The target is the phosphopantetheine-binding protein from Saccharophagus degradans, or possibly one domain of it.

Target sequence: MSDQKQELTSWVVSQVSQLLMISEEDISTQANFFELGLDSQDHMAIIADLNEKLGTQFKTKVVDEHGTIEKLVAYVVENANEAQAV

Starting nanobody, numbered sequentially rather than by an antibody scheme: QVQLVESGGGLVRTGGSLRLSCAASGSSSDILLTKWYRQAPGLQREWIATIRHDGRALYASSVEGRFTGSRENEETVYLYLNNLEPEDTAVYYCEVYLRRSGRSYWGQGTQVTVSS

Modelled complex:
Amino acid sequence: MSDQKQELTSWVVSQVSQLLMISEEDISTQANFFELGLDSQDHMAIIADLNEKLGTQFKTKVVDEHGTIEKLVAYVVENANEAQAV
Amino acid sequence: QVQLVESGGGLVRTGGSLRLSCAASGSSSDILLTKWYRQAPGLQREWIATIRHDGRALYASSVEGRFTGSRENEETVYLYLNNLEPEDTAVYYCEVYLRRSGRSYWGQGTQVTVSS
């Protein structure tokens, strides 16, 4: 569980770093996505890339409801194992 | 070597407006992100706005529609505070992230006081 969360967290931080052009070390996993500087199109891109990576079909609203990296990863890990299995 | 200065605070009546500025000066200023926070006495610091280098601005729901952020140039960002209410009374801080240094810098804050 913690290894899966750690891997996904690092991956999301990398996506945010590329979108914002800031160092991964400066990205708080506890800050709201809008506070980090990610707009709605960035939210859509993160979900699209996450679905491709995991083979899931999460909707964009998941980012709205789980609006930090930490919350998003926790939700995805819990629900990818339970709800998104083929 | 980089010096960050907030300014533009003051005393204003309910319904009034102020313009805050966040200016970074130094030999290698290159603002990538500017974030605005505020802190009222006895409360936790609250994020209110993020202005990206390309001028896009993102707002907390508490200020959306009333506050507008804009980039003036590579060193200066403004935050326009409109339709101010007593609940907006706080010290306003900016944090800037400089691209070349990879560091964040904070100002000392500017007081905004809204009287009824």

All structures and outcomes here were computed rather than measured, with each effect judged by comparing predicted interfaces.

## Candidate 1: T50K

After T50K, the binder was predicted to bind far more loosely than the starting design. Its Thr50, in CDR2, had hydrogen-bonded to the backbone of target Glu35, and with lysine no reliable binding pose emerged. A threonine that reaches the target's main chain sits close to it, so there was probably little room for a long, charged side chain.

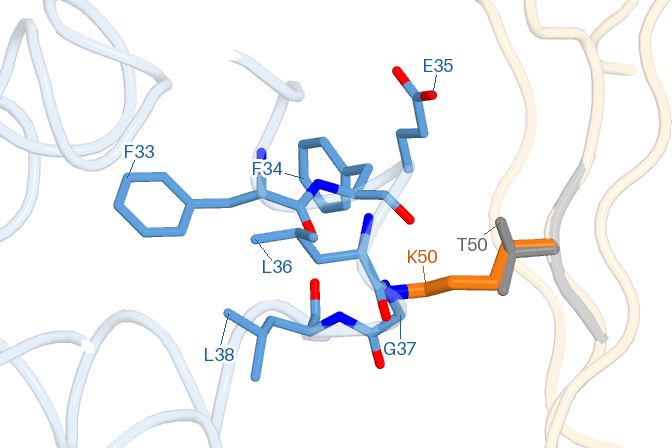
T50K laid onto the earlier pose, with the old side chain gray, the new one orange, and target residues including Glu35 and Gly37 blue. Only one of the repeated predictions is pictured each time, with dashes for its possible hydrogen bonds; the text follows the consensus of the predictions, so the two can differ.

## Candidate 2: R52D

Against the starting design, R52D lost heavily on predicted binding. Arg52 in CDR2 had made a salt bridge with target Asp42 and a hydrogen bond to the backbone of target Gly37. Aspartate lacks arginine's reach and would bring negative charge to an acidic patch, which may be why the variant could not be placed with confidence.

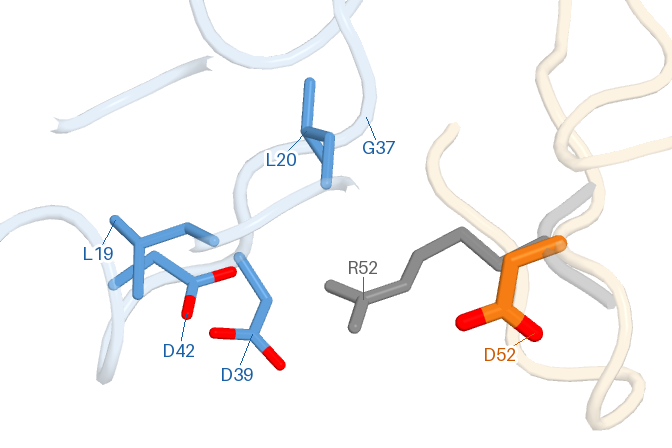
R52D overlaid on the earlier pose, near target Gly37, Asp39 and Asp42.

## Candidate 3: R99I

R99I versus the starting design gave a large predicted advantage to the starting design. Arg99 in CDR3 had only grazed target Met21, yet the isoleucine variant had no dependable pose. So faint a contact does not explain the loss.

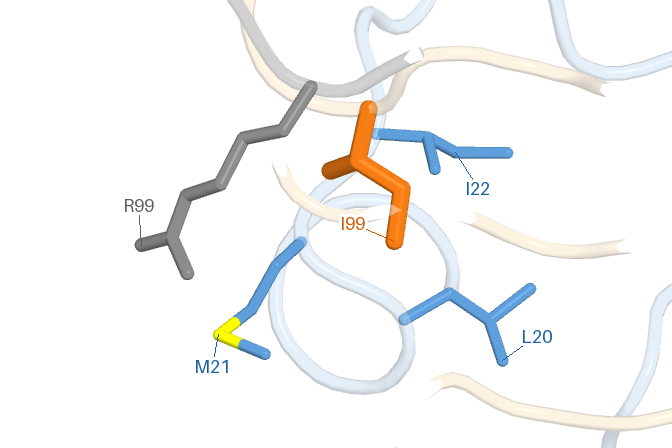
R99I on the earlier pose, beside target Leu20, Met21 and Ile22.

## Candidate 4: T50D

In the prediction, T50D seemed strongly unfavorable to binding. The hydrogen bond from binder Thr50 to the target's Glu35 backbone gave way to an uncertain pose. Aspartate is fairly short, so length was probably not the only requirement here: unlike threonine, it normally has no side-chain hydrogen to donate, and its charge would sit near an acidic residue.

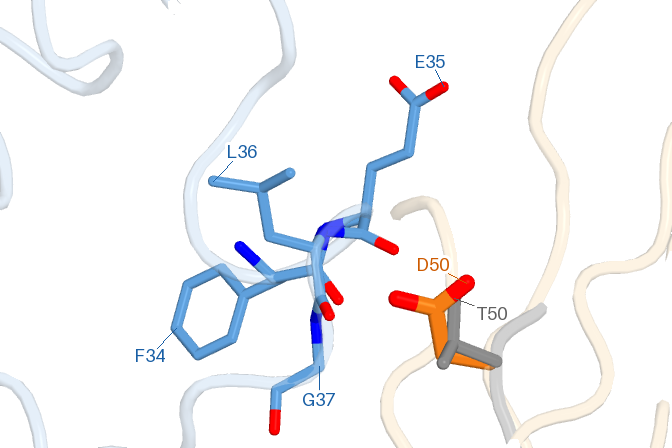
T50D on the earlier pose, with target Phe34 through Gly37.

## Candidate 5: R52S

Modelled binding under R52S was severely impaired. Binder Arg52 had held target Asp42 and Gly37, whereas the serine variant found no convincing arrangement. Since serine is neutral, the trouble at this position appeared to go beyond charge repulsion to the loss of arginine itself.

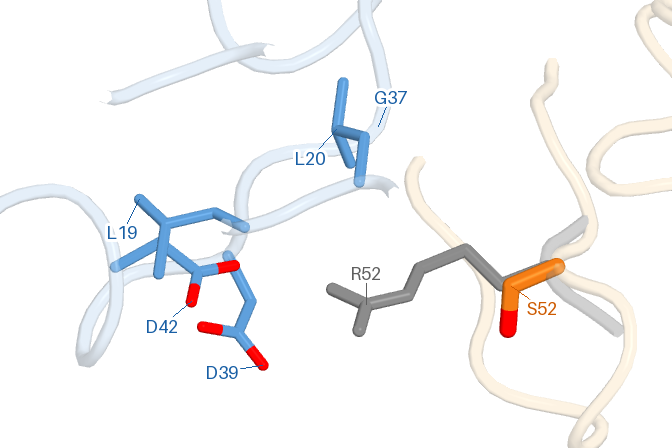
R52S superimposed on the earlier pose, near target Gly37, Asp39 and Asp42.

## Candidate 6: R52N

After R52N, the binder was expected to bind much more weakly, and its position on the target became uncertain. Asparagine can donate hydrogen bonds, but it is short and uncharged. It could not replace the salt bridge to target Asp42 and probably fell short of the target's Gly37 backbone too.

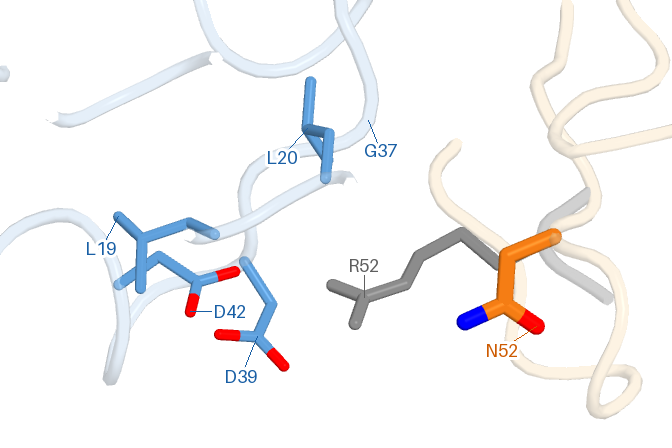
R52N on the earlier pose, facing target Gly37, Asp39 and Asp42.

## Candidate 7: R56Y

Against the starting design, still the best design so far, R56Y lost by a wide margin on computed binding. Arg56 in CDR2 had formed a salt bridge with target Asp39, and the tyrosine variant had no trustworthy pose. A ring and a hydroxyl were apparently no substitute for positive charge opposite this aspartate.

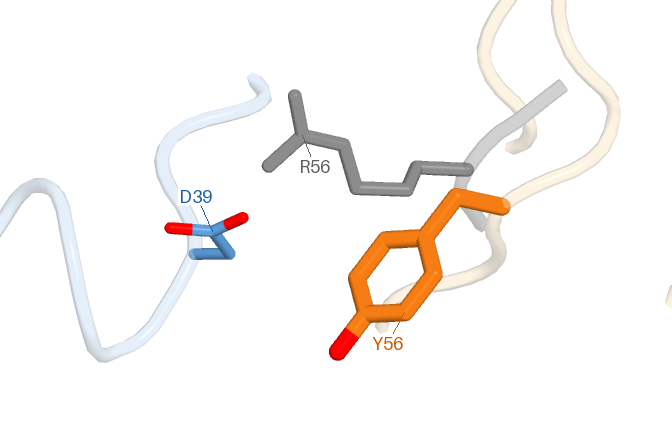
R56Y beside target Asp39.

## Candidate 8: L58Q

L58Q versus the starting design gave the predicted advantage to the variant, which became the best design so far. Leu58 in CDR2 had rested against target Phe34, Gly37 and Asp39. Glutamine kept those contacts and added target Leu38, and its polar tip may suit the backbone of this loop better than a purely hydrophobic side chain.

The interface also shifted elsewhere. Binder Arg52 gained a hydrogen bond to the backbone of target Leu19 and contact with target Leu20, while binder His53 met target Met21. In exchange, binder Tyr37 lost its hydrogen bond to target Glu35, and binder Tyr97 lost those to target Asp26 and the Ser23 backbone. The benefit may therefore have been partly indirect.

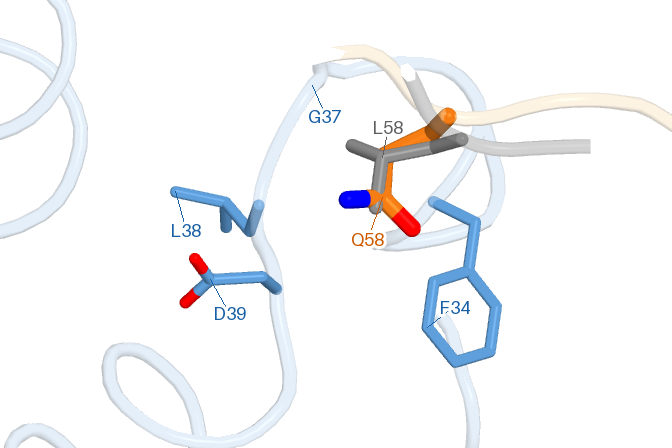
L58Q with target Phe34, Gly37, Leu38 and Asp39.

## Candidate 9: L33F

Placed in the L58Q design, L33F seemed highly unfavorable to predicted binding. Leu33 in CDR1 had packed against target Ile22, but with phenylalanine the complex was poorly defined. Both residues are hydrophobic, which suggests that the larger, rigid ring was a poor fit in shape.

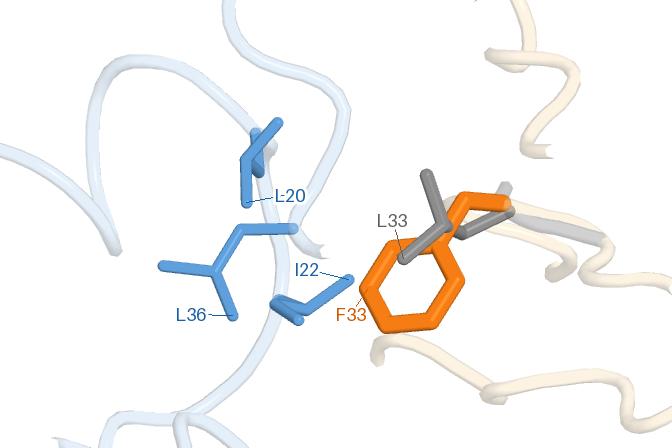
L33F laid onto the earlier pose, among target Leu20, Ile22 and Leu36.

## Candidate 10: Y97T

Predicted binding under Y97T was greatly impaired. Even without its earlier hydrogen bonds, Tyr97 in CDR3 lay against target Ile22 and Asp26 in the L58Q design. The threonine variant had no reliable pose, probably because a short side chain could not cover the same surface, despite keeping a hydroxyl.

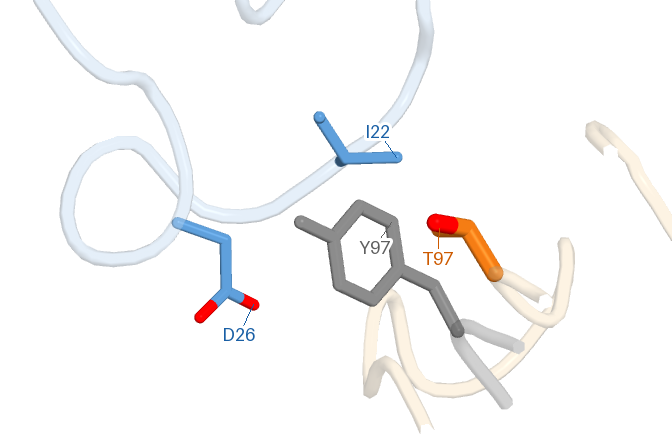
Y97T with target Ile22 and Asp26.

## Candidate 11: T50M

After T50M, the binder was predicted to hold the target far more loosely. In the L58Q design, binder Thr50 touched target Gly37 as well as bonding to the Glu35 backbone, and methionine left the placement unresolved. With positive, negative and now hydrophobic replacements all losing, this site seemed to need a small, neutral hydrogen-bonding residue.

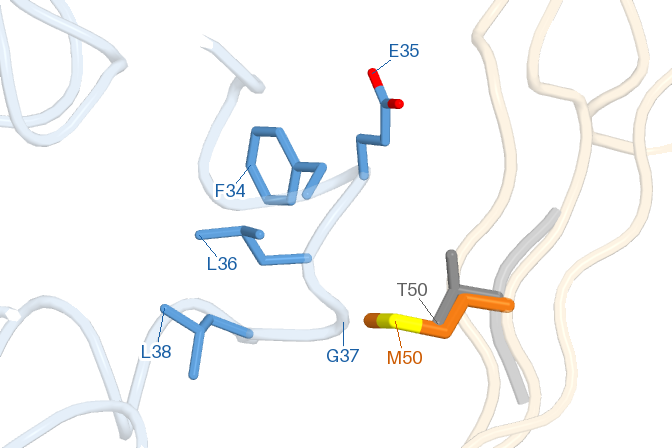
T50M overlaid on the earlier pose, along target Phe34 through Leu38.

## Candidate 12: Y97A

Against the best design so far, Y97A lost badly on modelled binding. Alanine removed the binder's ring from target Ile22 and Asp26, and no credible pose remained. As with threonine, lost packing was the likely cause.

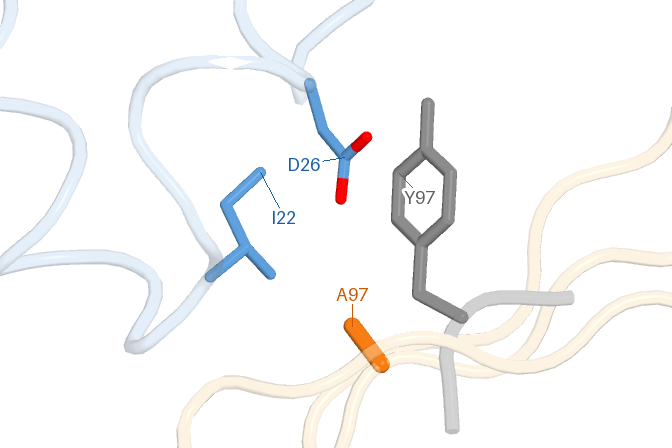
Y97A opposite target Ile22 and Asp26.

## Candidate 13: L32I

L32I versus the best design so far was roughly a tie in predicted binding, so Leu32 stayed. At this CDR1 position, both leucine and isoleucine contacted target Met21 and Ile22. That hydrophobic patch apparently accepted either branching pattern in a side chain of the same size.

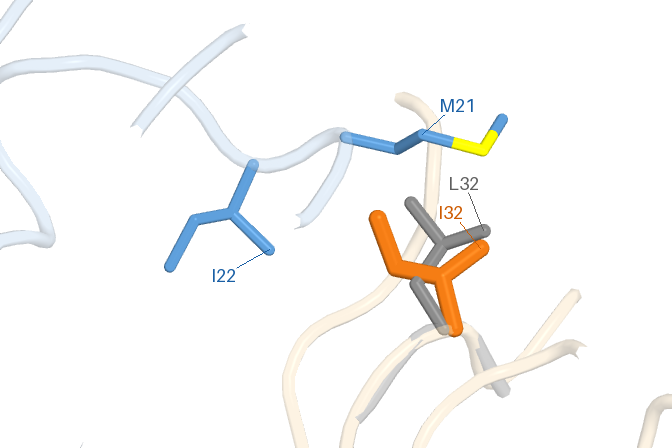
L32I next to target Met21 and Ile22.

## Candidate 14: Q58N

Q58N seemed of little consequence for computed binding, and Gln58 was kept. The binder's glutamine had lain against target Phe34, Gly37, Leu38 and Asp39. Asparagine retained the packing with Phe34 and Gly37 and hydrogen-bonded to the target backbone at Phe34 and Leu38, while binder Leu32 lost contact with target Ile22. The new bonds may have offset the reduced packing, consistent with an amide suiting this site.

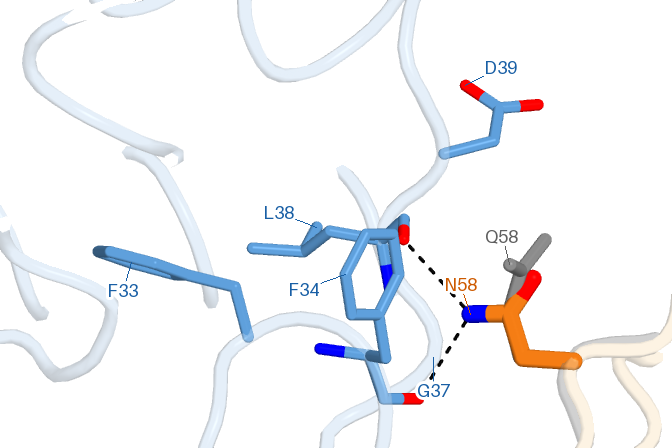
Q58N with target Phe33, Phe34 and Gly37 through Asp39.

## Candidate 15: R52G

Expected binding under R52G was sharply impaired. In the L58Q design, binder Arg52 bonded to the target backbone at Leu19 and Gly37, leaned on target Leu20 and paired with target Asp42. Glycine has no side chain to do this work, and the variant could not be placed reliably. Added loop flexibility may have contributed, but losing arginine's reach and charge would account for every replacement tried here.

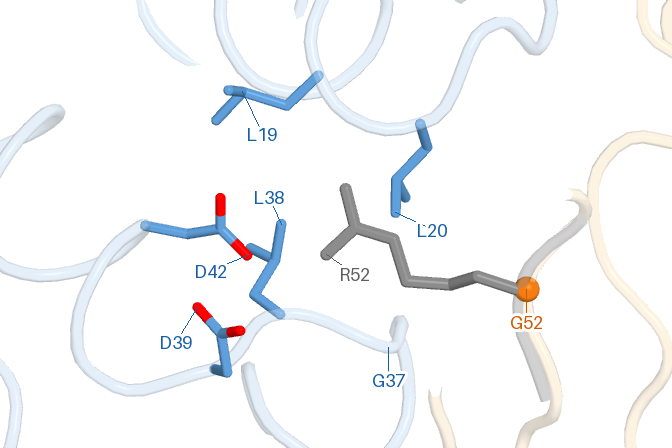
R52G on the earlier pose, with target residues including Leu19, Leu20, Gly37 and Asp42.

## Candidate 16: L33V

After L33V, the binder was predicted to bind more loosely, though the loss was smaller than with phenylalanine. Binder Leu33 had packed against target Ile22, whereas valine only brushed target Leu20 and Ile22. With both a larger and a smaller hydrophobic residue losing, leucine looked well matched to the space.

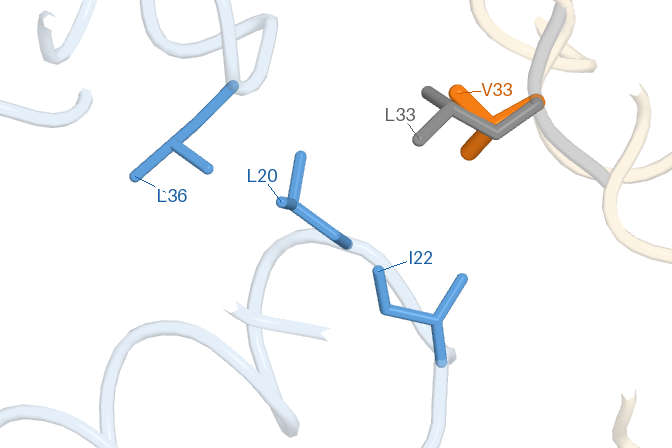
L33V among target Leu20, Ile22 and Leu36.

## Candidate 17: Y97V

Against the L58Q design, Y97V lost heavily on predicted binding. Where binder Tyr97 had covered target Ile22 and Asp26, valine gave no well-defined complex. Hydrophobic character alone seemed insufficient, and threonine, alanine and valine together pointed to a need for the ring's length and breadth.

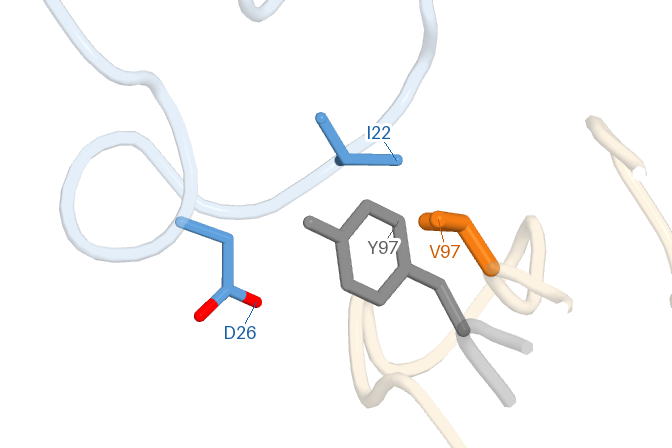
Y97V beside target Ile22 and Asp26.

## Candidate 18: G102R

G102R versus the L58Q design gave the computed binding advantage to the variant, so both replacements were carried forward. Like the glycine before it, Arg102 in CDR3 only skimmed target Ser23 and Asp26. Elsewhere, hydrogen bonds returned between binder Tyr37 and target Glu35 and between binder Tyr97 and the target's Ser23 backbone, while binder Leu32 lost contact with target Ile22.

No salt bridge from Arg102 appeared, so the gain may have been indirect. Arginine could have restricted the loop's flexibility or added longer-range attraction to the acidic surface.

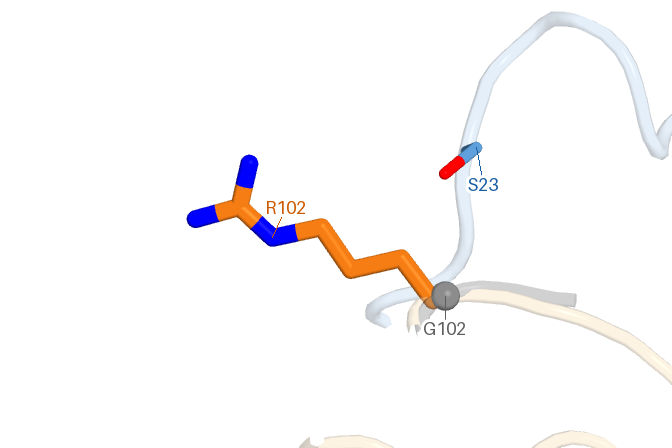
G102R near target Ser23.

## Candidate 19: R102S

Placed in the best design so far, R102S seemed unfavorable to predicted binding, and Arg102 stayed. Serine made only glancing contact with target Ser23 and Asp26, as arginine had, and also with target Glu25. The restored hydrogen bonds of binder Tyr37 and Tyr97 disappeared again, suggesting that simply replacing glycine was not enough to support them.

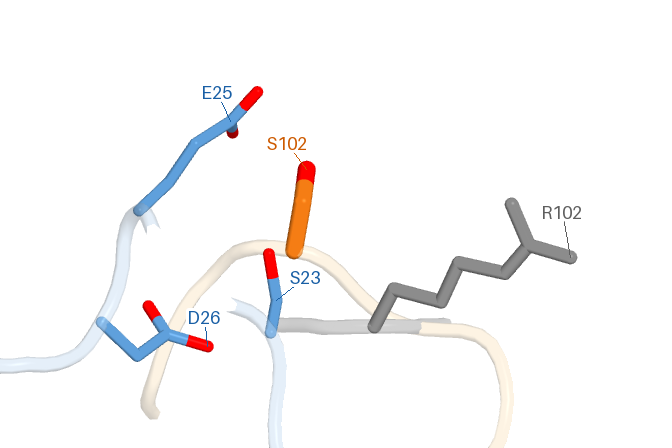
R102S with the old binder laid onto the new pose, near target Ser23, Glu25 and Asp26.

## The resulting design

The best design overall carried L58Q and G102R. It was predicted to bind far better than the starting nanobody, with moderate confidence in the modelled interface.

Final sequence: QVQLVESGGGLVRTGGSLRLSCAASGSSSDILLTKWYRQAPGLQREWIATIRHDGRAQYASSVEGRFTGSRENEETVYLYLNNLEPEDTAVYYCEVYLRRSRRSYWGQGTQVTVSS

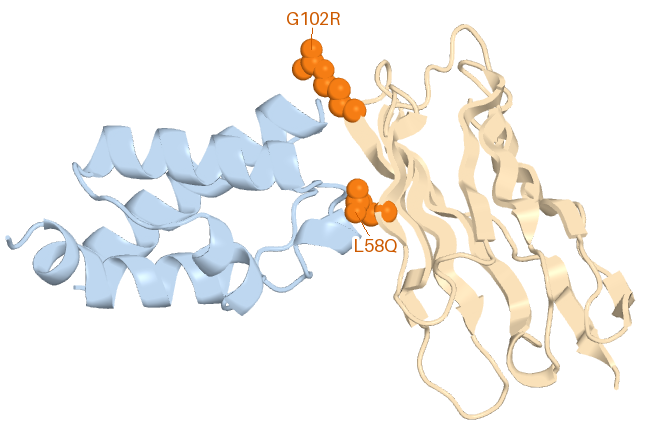
The whole final complex, with the target pale blue, the binder pale orange, and the L58Q and G102R side chains as orange spheres.

## What this target wants from a binder

The predictions favored a CDR2 that met the target's acidic side chains with positive charge and its backbone with hydrogen bonds. In the final design, binder Arg52 paired with target Asp42 and bonded to the backbone at Leu19 and Gly37, while binder Arg56 paired with target Asp39 and Asp42. Small, neutral threonine was preferred at binder position 50, and an amide at 58, where glutamine and asparagine did about equally well.

Around target Met21 and Ile22, they favored well-fitted packing from the binder: leucine or isoleucine at 32, leucine at 33 and tyrosine at 97. Binder His53 also touched target Met21, and the framework's Trp47 and Tyr37 engaged the target's Phe34 and Glu35 patch, though these positions were not varied. Arginine was preferred at CDR3 positions 99 and 102 despite little direct contact, so a peripheral residue was not necessarily free to change.

The predictions argued against giving up any of these binder arginines, putting a long or charged residue at 50, enlarging or shrinking Leu33, and trading Tyr97 for a small side chain.